An asparagine stood out on one helix of the target, an amidase domain-containing protein, offering a polar amide in a stretch rich in alanine and leucine. That helix and the loop after it formed the site for a 120-residue nanobody. All structures and binding effects described here were computed, not measured in an experiment.

Target sequence: MRYERRQDAAYRAGQLAVTNLQAALALAGLVLPSLSNDGPVGCRGLVRLGGCSTDLANRLAEVIAAGAHALQDR

Starting nanobody: QVQLVESGGGLVQAGGSLRLSCAASGSISNIYVMGWYRQAPGKQREVVATSLGGSLTFYADSVKGRFTISRDNDKNTVDLQMNNLKPEDTADYYCRAITVNRDGEVYDYWGQGTQVTVSS

The two are predicted to dock like this:
Amino acid sequence: MRYERRQDAAYRAGQLAVTNLQAALALAGLVLPSLSNDGPVGCRGLVRLGGCSTDLANRLAEVIAAGAHALQDR
Amino acid sequence: QVQLVESGGGLVQAGGSLRLSCAASGSISNIYVMGWYRQAPGKQREVVATSLGGSLTFYADSVKGRFTISRDNDKNTVDLQMNNLKPEDTADYYCRAITVNRDGEVYDYWGQGTQVTVSS
Repeated sequence: MRYERRQDAAYRAGQLAVTNLQAALALAGLVLPSLSNDGPVGCRGLVRLGGCSTDLANRLAEVIAAGAHALQDR
Repeated sequence: QVQLVESGGGLVQAGGSLRLSCAASGSISNIYVMGWYRQAPGKQREVVATSLGGSLTFYADSVKGRFTISRDNDKNTVDLQMNNLKPEDTADYYCRAITVNRDGEVYDYWGQGTQVTVSS
């Protein structure tokens, strides 16, 4: 009933988050092979980032650091 | 393969408006990112706006509040509404699409460009 609506909303939030993250990663030329929507859990969204290679992790760190520096300069 | 065709460029007075449109065709079911970039004479290509697959959008600081990107999933188009145009907006405008296939391979596609000239 009402909490079923909250579970549906949490699931859709997870799908949107996965979609957004996949697209942002693709913009940087990256793919997280195990990225998935694992929710809902207790009517909250949950996204699993999953395992990845060390090379991918380092490349992701570089992109995040560059983005963080750009935001601080504003 | 994805093919991108831009339209809507032209000459406009400062303060005016233009709407650019980009139509995607081909293998369009796996397009994750669509966006607009521009290149002024003698300058490097720069991002103007991007539409990430969900509801997330990005705008360059120089166009924020003046430009609006919108994406139509039914028509497989991405549009850029450009308001309050300035001479600094004069450039070739390019549509970009990024796809990810089921093997996780990322492909990058560009249109041929459409010229926007803003006269003062």

Numbering runs sequentially along each chain, without an antibody scheme. In the starting model, the asparagine, target N20, met the binder's CDR2 loop, hydrogen bonding to the backbone of G54 and S55 and resting against L56. Binder Y32 and V33 of CDR1, L52 of CDR2 and I98 of CDR3 covered the helix from target Q22 to L27, while binder V106 reached G29 in the target's loop. In the binder's framework, D61 formed a salt bridge with target R74, whose positive charge also lay near that of binder K64. Each round applied one or more swaps to the running best, initially this nanobody.

Round 1 tried L56R, replacing the CDR2 leucine that lay against target N20. The variant was expected to be a weaker binder and was dropped. Its placement on the target was uncertain, so no contacts explained the result, though a long, charged side chain may be a poor substitute for leucine's nonpolar cover.

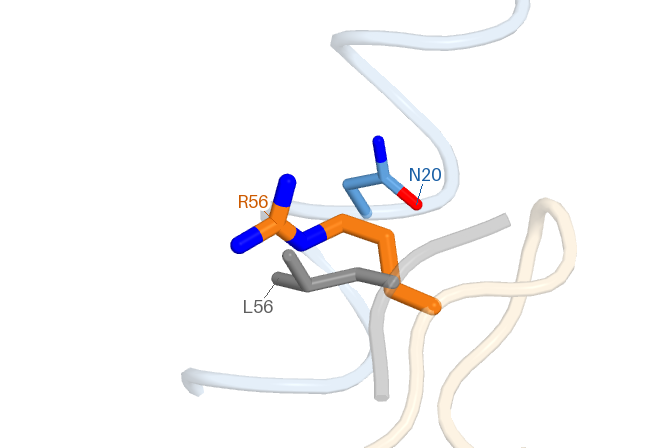
L56R beside target N20, with the old side chain in gray, the new one in orange and target residues in blue. Only one of the repeated predictions is pictured each time, with dashes for its possible hydrogen bonds; the text goes by what most predictions agree on, which may be fewer bonds.

Round 2 exchanged the same leucine for a small polar residue, L56S. This brought a predicted loss, again without a reliable binding geometry. Serine was perhaps too short and too polar to shield target N20 and its hydrogen bonds from water.

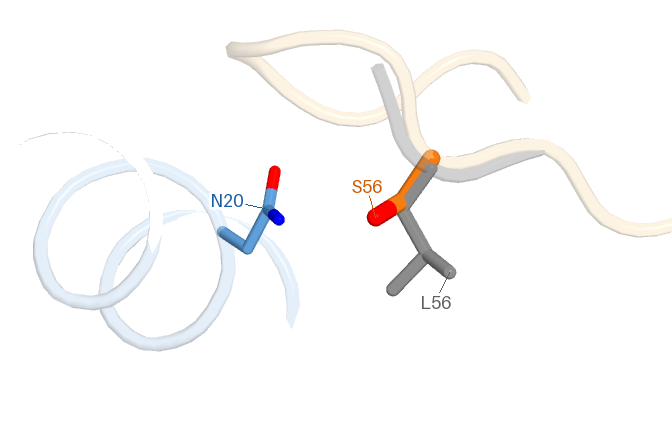
L56S near target N20, with the variant laid onto the earlier design's pose.

In round 3, G53Y put an aromatic ring on a CDR2 glycine that only grazed target T19, N20 and A23. Weaker binding was predicted, and the glycine stayed. The complex could not be modelled with confidence; the ring may have lacked room, or the turn may have needed glycine's backbone freedom.

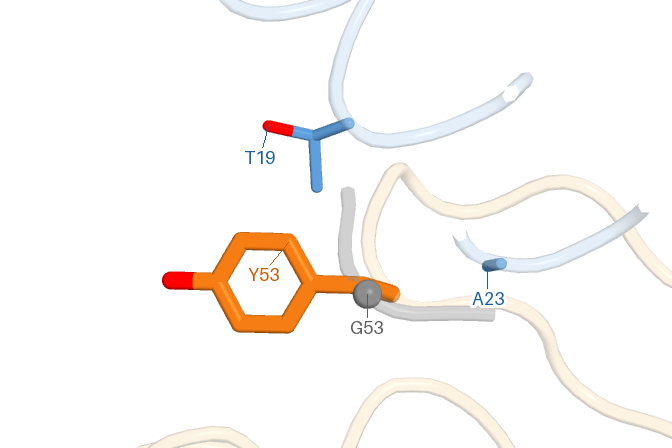
G53Y with target T19 and A23.

Round 4 made S55T, at the CDR2 serine whose backbone bonded to target N20. Predicted binding hardly moved, leaving the starting design in place. Threonine touched target L16 and hydrogen bonded to N20, but binder G54 lost its backbone bond to that asparagine, so the changes may have cancelled.

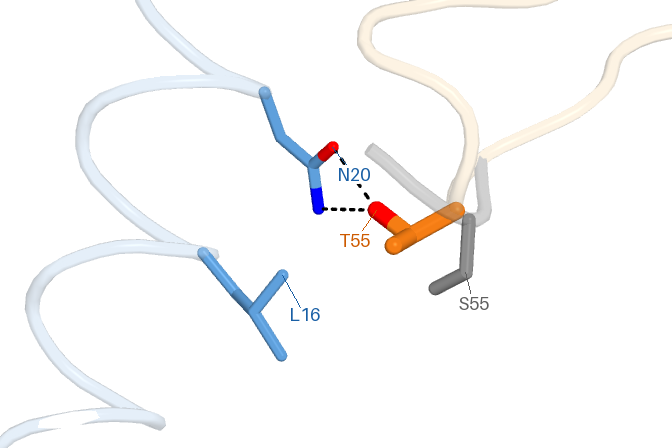
S55T with target L16 and N20.

Round 5 turned to CDR3 with V106I, where valine rested on target G29. The variant was expected to be a stronger binder and became the running best. Isoleucine kept that contact and also reached target L30 and V31. Its extra carbon probably let it bury more of this nonpolar loop.

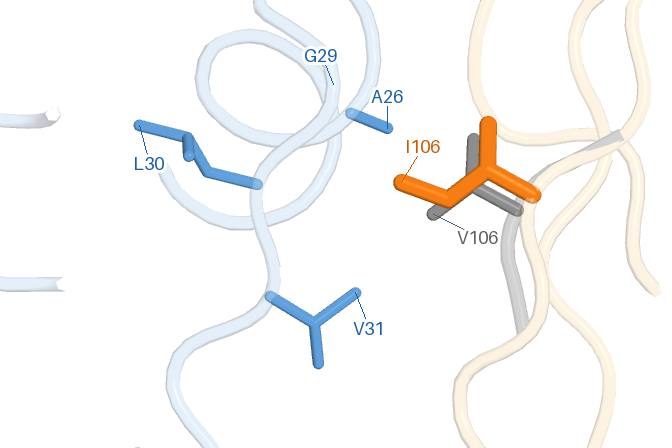
V106I with target A26, G29, L30 and V31.

Round 6 combined L52I+G104N. The CDR2 leucine had covered target A23 and A24, and the CDR3 glycine had just brushed target V31. A large predicted gain followed, and both swaps were carried forward. Binder I52 now reached target L27 as well as the alanines, and binder N104 settled against target V31. Elsewhere, binder Y32 picked up target T19, and binder S55 added a hydrogen bond to target N20. A closer fit along both helix and loop seemed the likely cause, but neither swap was tested alone.

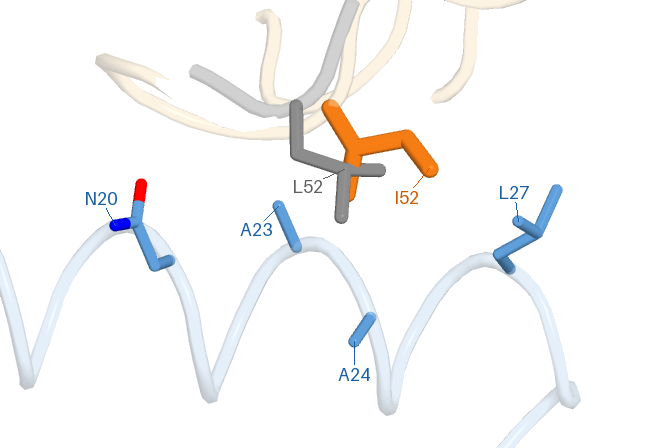
L52I with target N20, A23, A24 and L27.

Round 7 introduced S55P. By then the serine touched target L16 and held target N20 through backbone and additional hydrogen bonding. The predicted loss was large, and the swap was rejected. Proline made no lasting contact with the target, binder G54 lost its bond to target N20, and binder Y32 parted from target T19. Proline lacks both a backbone NH and a hydroxyl, and its rigid ring probably distorted the turn too.

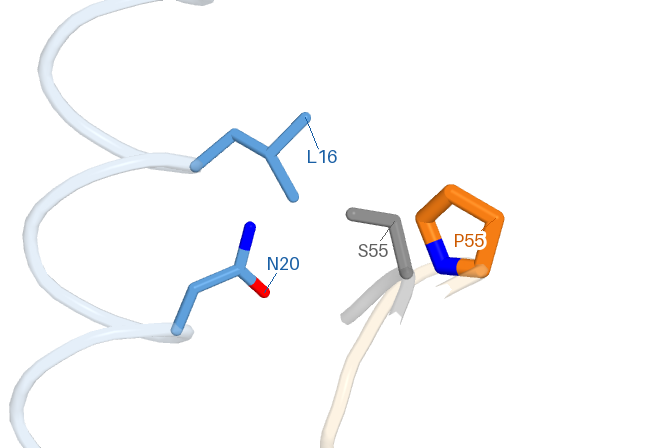
S55P with target L16 and N20.

In round 8, V100L lengthened a CDR3 valine that made only glancing contact with target A26 and V31. Binding was expected to stay about the same, and the swap was not kept. Leucine leaned on target Q22 and binder I106 gained target A26, but these contacts apparently added little.

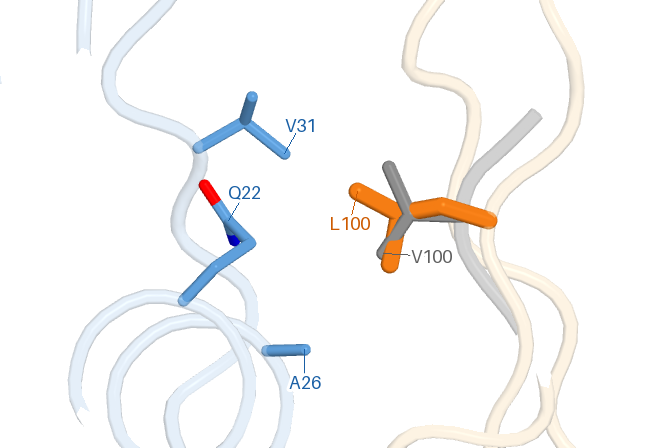
V100L with target Q22, A26 and V31.

Round 9 repeated S55T, now that the serine already engaged target L16 and N20. There was no appreciable predicted change, so serine remained. Threonine reproduced the same packing and hydrogen bonds, presumably because it retains both the hydroxyl and the backbone NH.

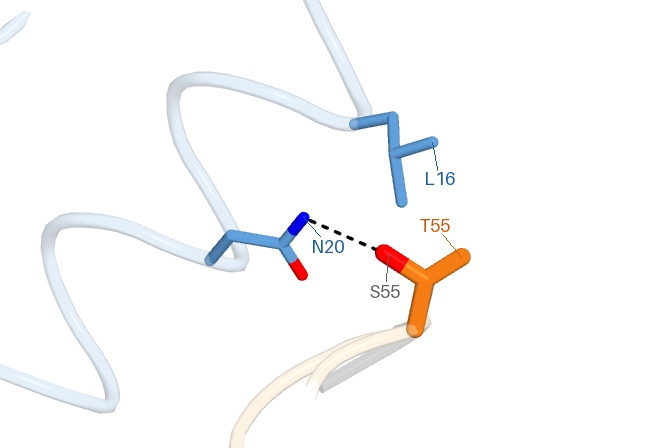
S55T beside target L16 and N20.

Round 10 paired G54A+V100L, altering the glycine whose backbone bonded to target N20 and the valine that skimmed target A26 and V31. The pair was predicted to bind much like the running best and was set aside. Alanine kept the backbone bond and touched target T19, while leucine again met target Q22. Binder I106 gained target A26, but binder S55 lost target L16, suggesting an even trade.

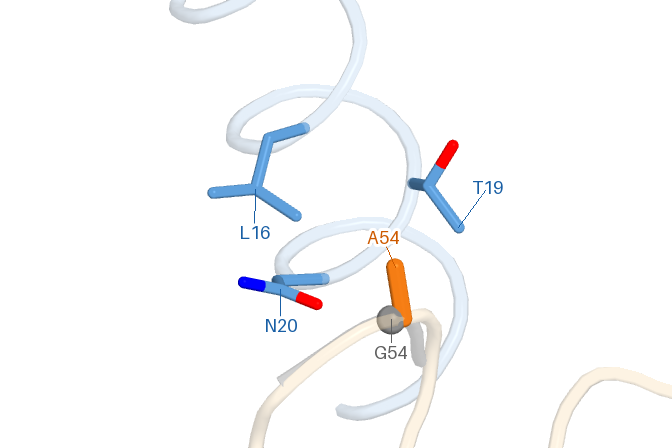
G54A with target L16, T19 and N20.

Round 11 tested Y32F+I106V. The CDR1 tyrosine lay across target T19, Q22 and A23, and the isoleucine spanned target G29, L30 and V31. This variant was expected to be a weaker binder and was discarded. Phenylalanine retained only target A23, and valine only target G29. Undoing the swap from round 5 plausibly contributed, although the cost of removing the tyrosine hydroxyl could not be separated out.

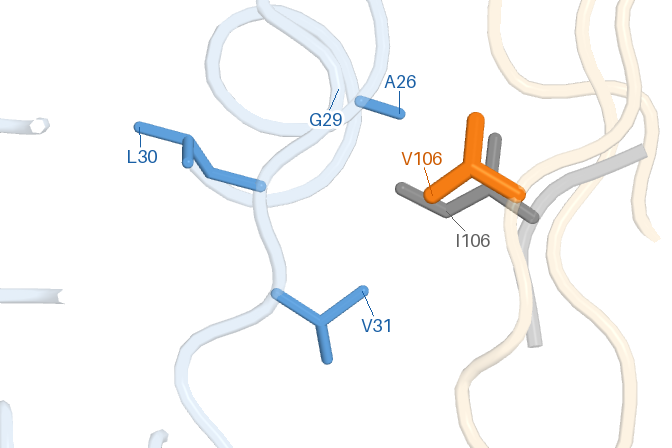
I106V with target A26, G29, L30 and V31.

Round 12 applied G53S+L56N, at the glycine lying loosely by target T19, N20 and A23 and the leucine covering target N20. It produced a large predicted loss and was not retained. No dependable arrangement of the complex emerged, and neither swap could be singled out. The result fitted the earlier hints that binder position 53 had little tolerance for a side chain and position 56 preferred a nonpolar one.

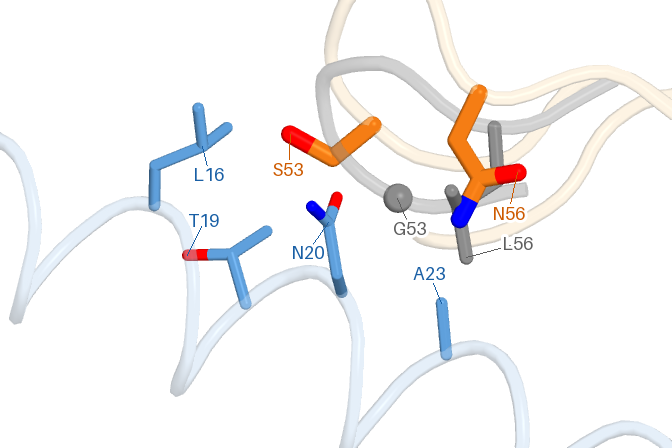
G53S+L56N with target L16, T19, N20 and A23.

Round 13 tested Y32Q+V100L, replacing the tyrosine on target T19, Q22 and A23 and the valine at the edge of target A26 and V31. The result was a predicted gain, and the pair entered the running best. Glutamine fitted against target Q22, A23 and A26, hydrogen bonding to Q22 and to the backbone of A23, while leucine also contacted target Q22. Because V100L alone had been neutral in round 8, the glutamine's flexible amide was the likelier source of the gain, possibly helped by the leucine.

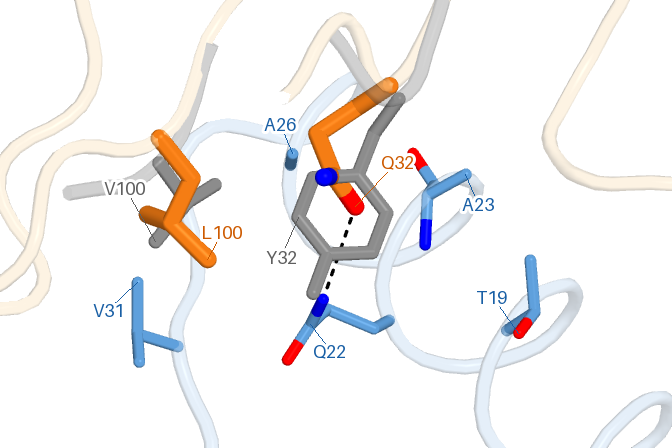
Y32Q+V100L with target T19, Q22, A23, A26 and V31.

In round 14, N30S changed a CDR1 residue that had no persistent contact with the target. Predicted binding was essentially unchanged, and asparagine stayed. Serine did not engage the target either. Binder I106 gained target A26 while binder Q32 lost its bond to the backbone of target A23, shifts that may have balanced.

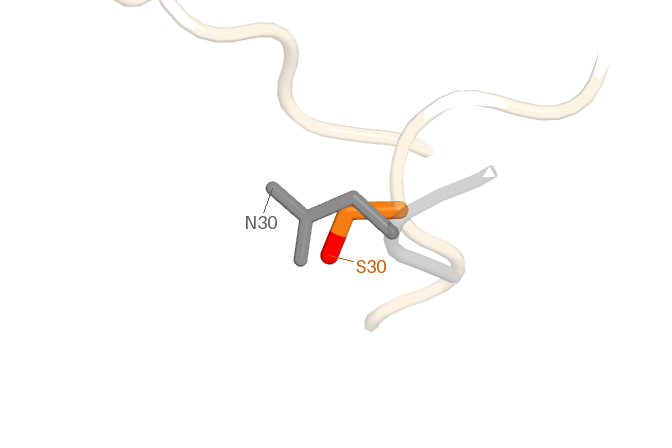
N30S, with no target residue close enough to be drawn.

Round 15 made S55T+L56I, where the serine touched target L16 and bonded to target N20, and the leucine lay against that asparagine. Neither a gain nor a loss was predicted, so the running best held. Both new residues preserved the old contacts. Isoleucine seemed to supply the nonpolar bulk that arginine, serine and asparagine had not.

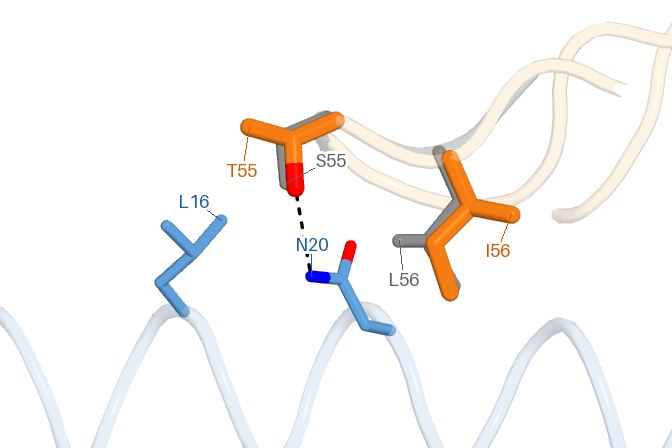
S55T+L56I with target L16 and N20.

Round 16 brought G54A+T99V, at the glycine bonded to target N20 and a CDR3 threonine with no regular target partner. The variant was expected to bind about equally well and was passed over. Valine stayed out of the interface. Alanine again kept the backbone bond and met target T19 as binder S55 lost target L16, probably the same trade as in round 10.

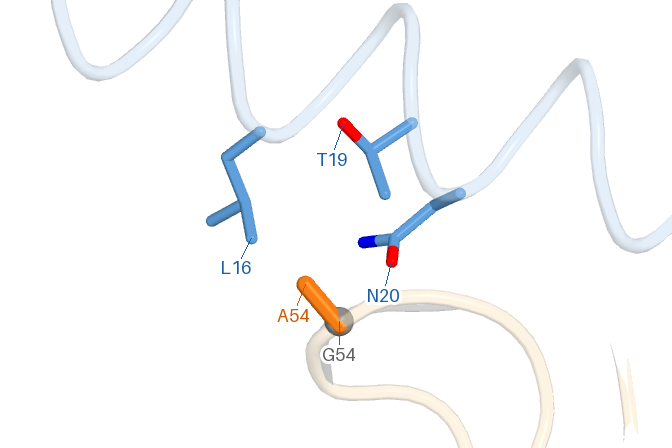
G54A beside target L16, T19 and N20.

Round 17 joined N30S+D103Y, in CDR1 and CDR3, where neither original residue consistently touched the target. The prediction stayed level, and neither swap was adopted. The new side chains also found no stable partner, which probably explained the indifference. As in round 14, binder I106 gained target A26 and binder Q32 lost its bond to the backbone of target A23.

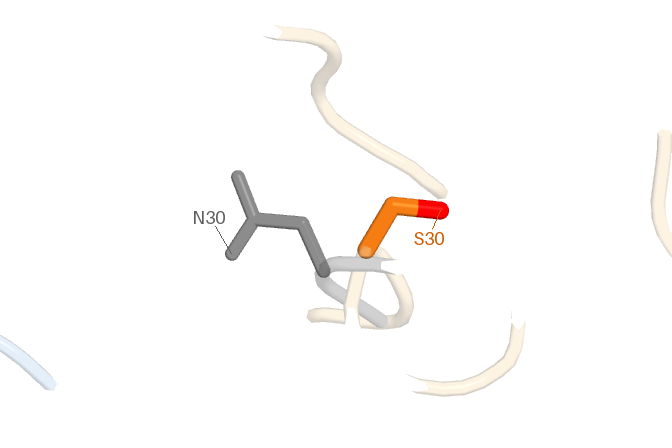
N30S, with no target residue within drawing range.

Round 18 tried Q32A+S55Y. The glutamine had bonded to target Q22 and A23 and touched A26, while the serine had bonded to target N20 and touched L16. A predicted loss left the running best unchanged. Alanine kept only packing against target A23, and tyrosine only against target L16, although binder I106 gained target A26. The missing hydrogen bonds were the likely cause, with each swap's share unknown.

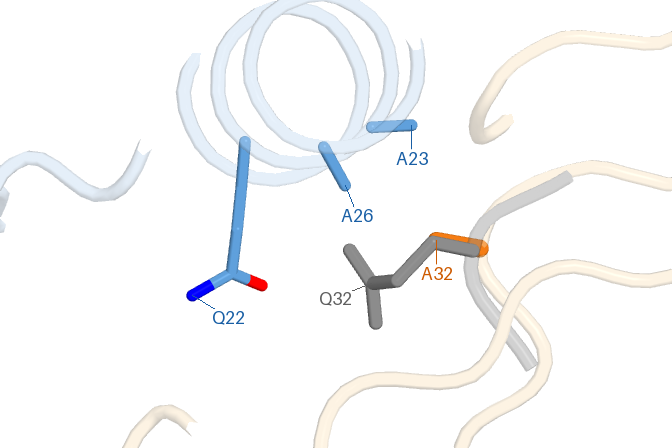
Q32A with target Q22, A23 and A26.

The best design overall came from round 13 and carried Y32Q+L52I+V100L+G104N+V106I. It was expected to be a far stronger binder than the starting nanobody, and its interface was modelled with confidence.

Final nanobody: QVQLVESGGGLVQAGGSLRLSCAASGSISNIQVMGWYRQAPGKQREVVATSIGGSLTFYADSVKGRFTISRDNDKNTVDLQMNNLKPEDTADYYCRAITLNRDNEIYDYWGQGTQVTVSS

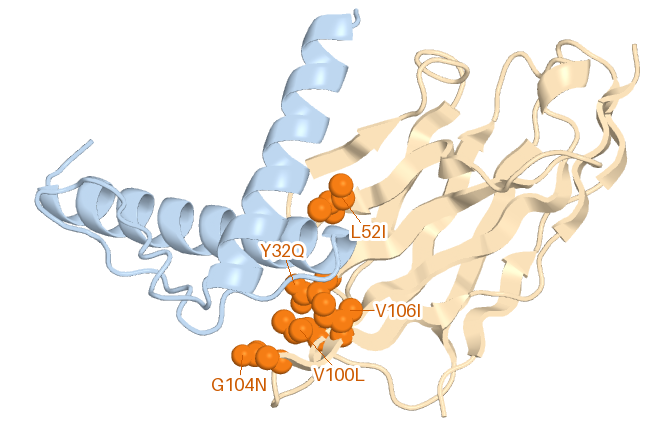
The whole final complex, with the target in pale blue, the binder in pale orange and side chains that differ from the start as orange spheres.

The predictions favored a binder that enclosed target N20 with CDR2, using glycine at 53, glycine or alanine at 54, serine or threonine at 55 for hydrogen bonding, and leucine or isoleucine at 56 for cover. Along the helix, they favored branched nonpolar residues, binder V33, I52 and I98, over the patch formed by target A23, A24, A26 and L27, with binder Q32 bonding to target Q22 and the backbone of A23 and binder L100 alongside. At the target's G29 to V31 loop, they preferred the reach of isoleucine at binder position 106, accompanied by N104, whose benefit was seen only together with I52. Swaps at binder positions 30, 99 and 103 offered no evident benefit. The choices to avoid, by these predictions, were a side chain at 53, proline at 55, a charged or polar residue at 56, a shorter residue at 106, and swaps that together stripped the hydrogen bonds from 32 and 55.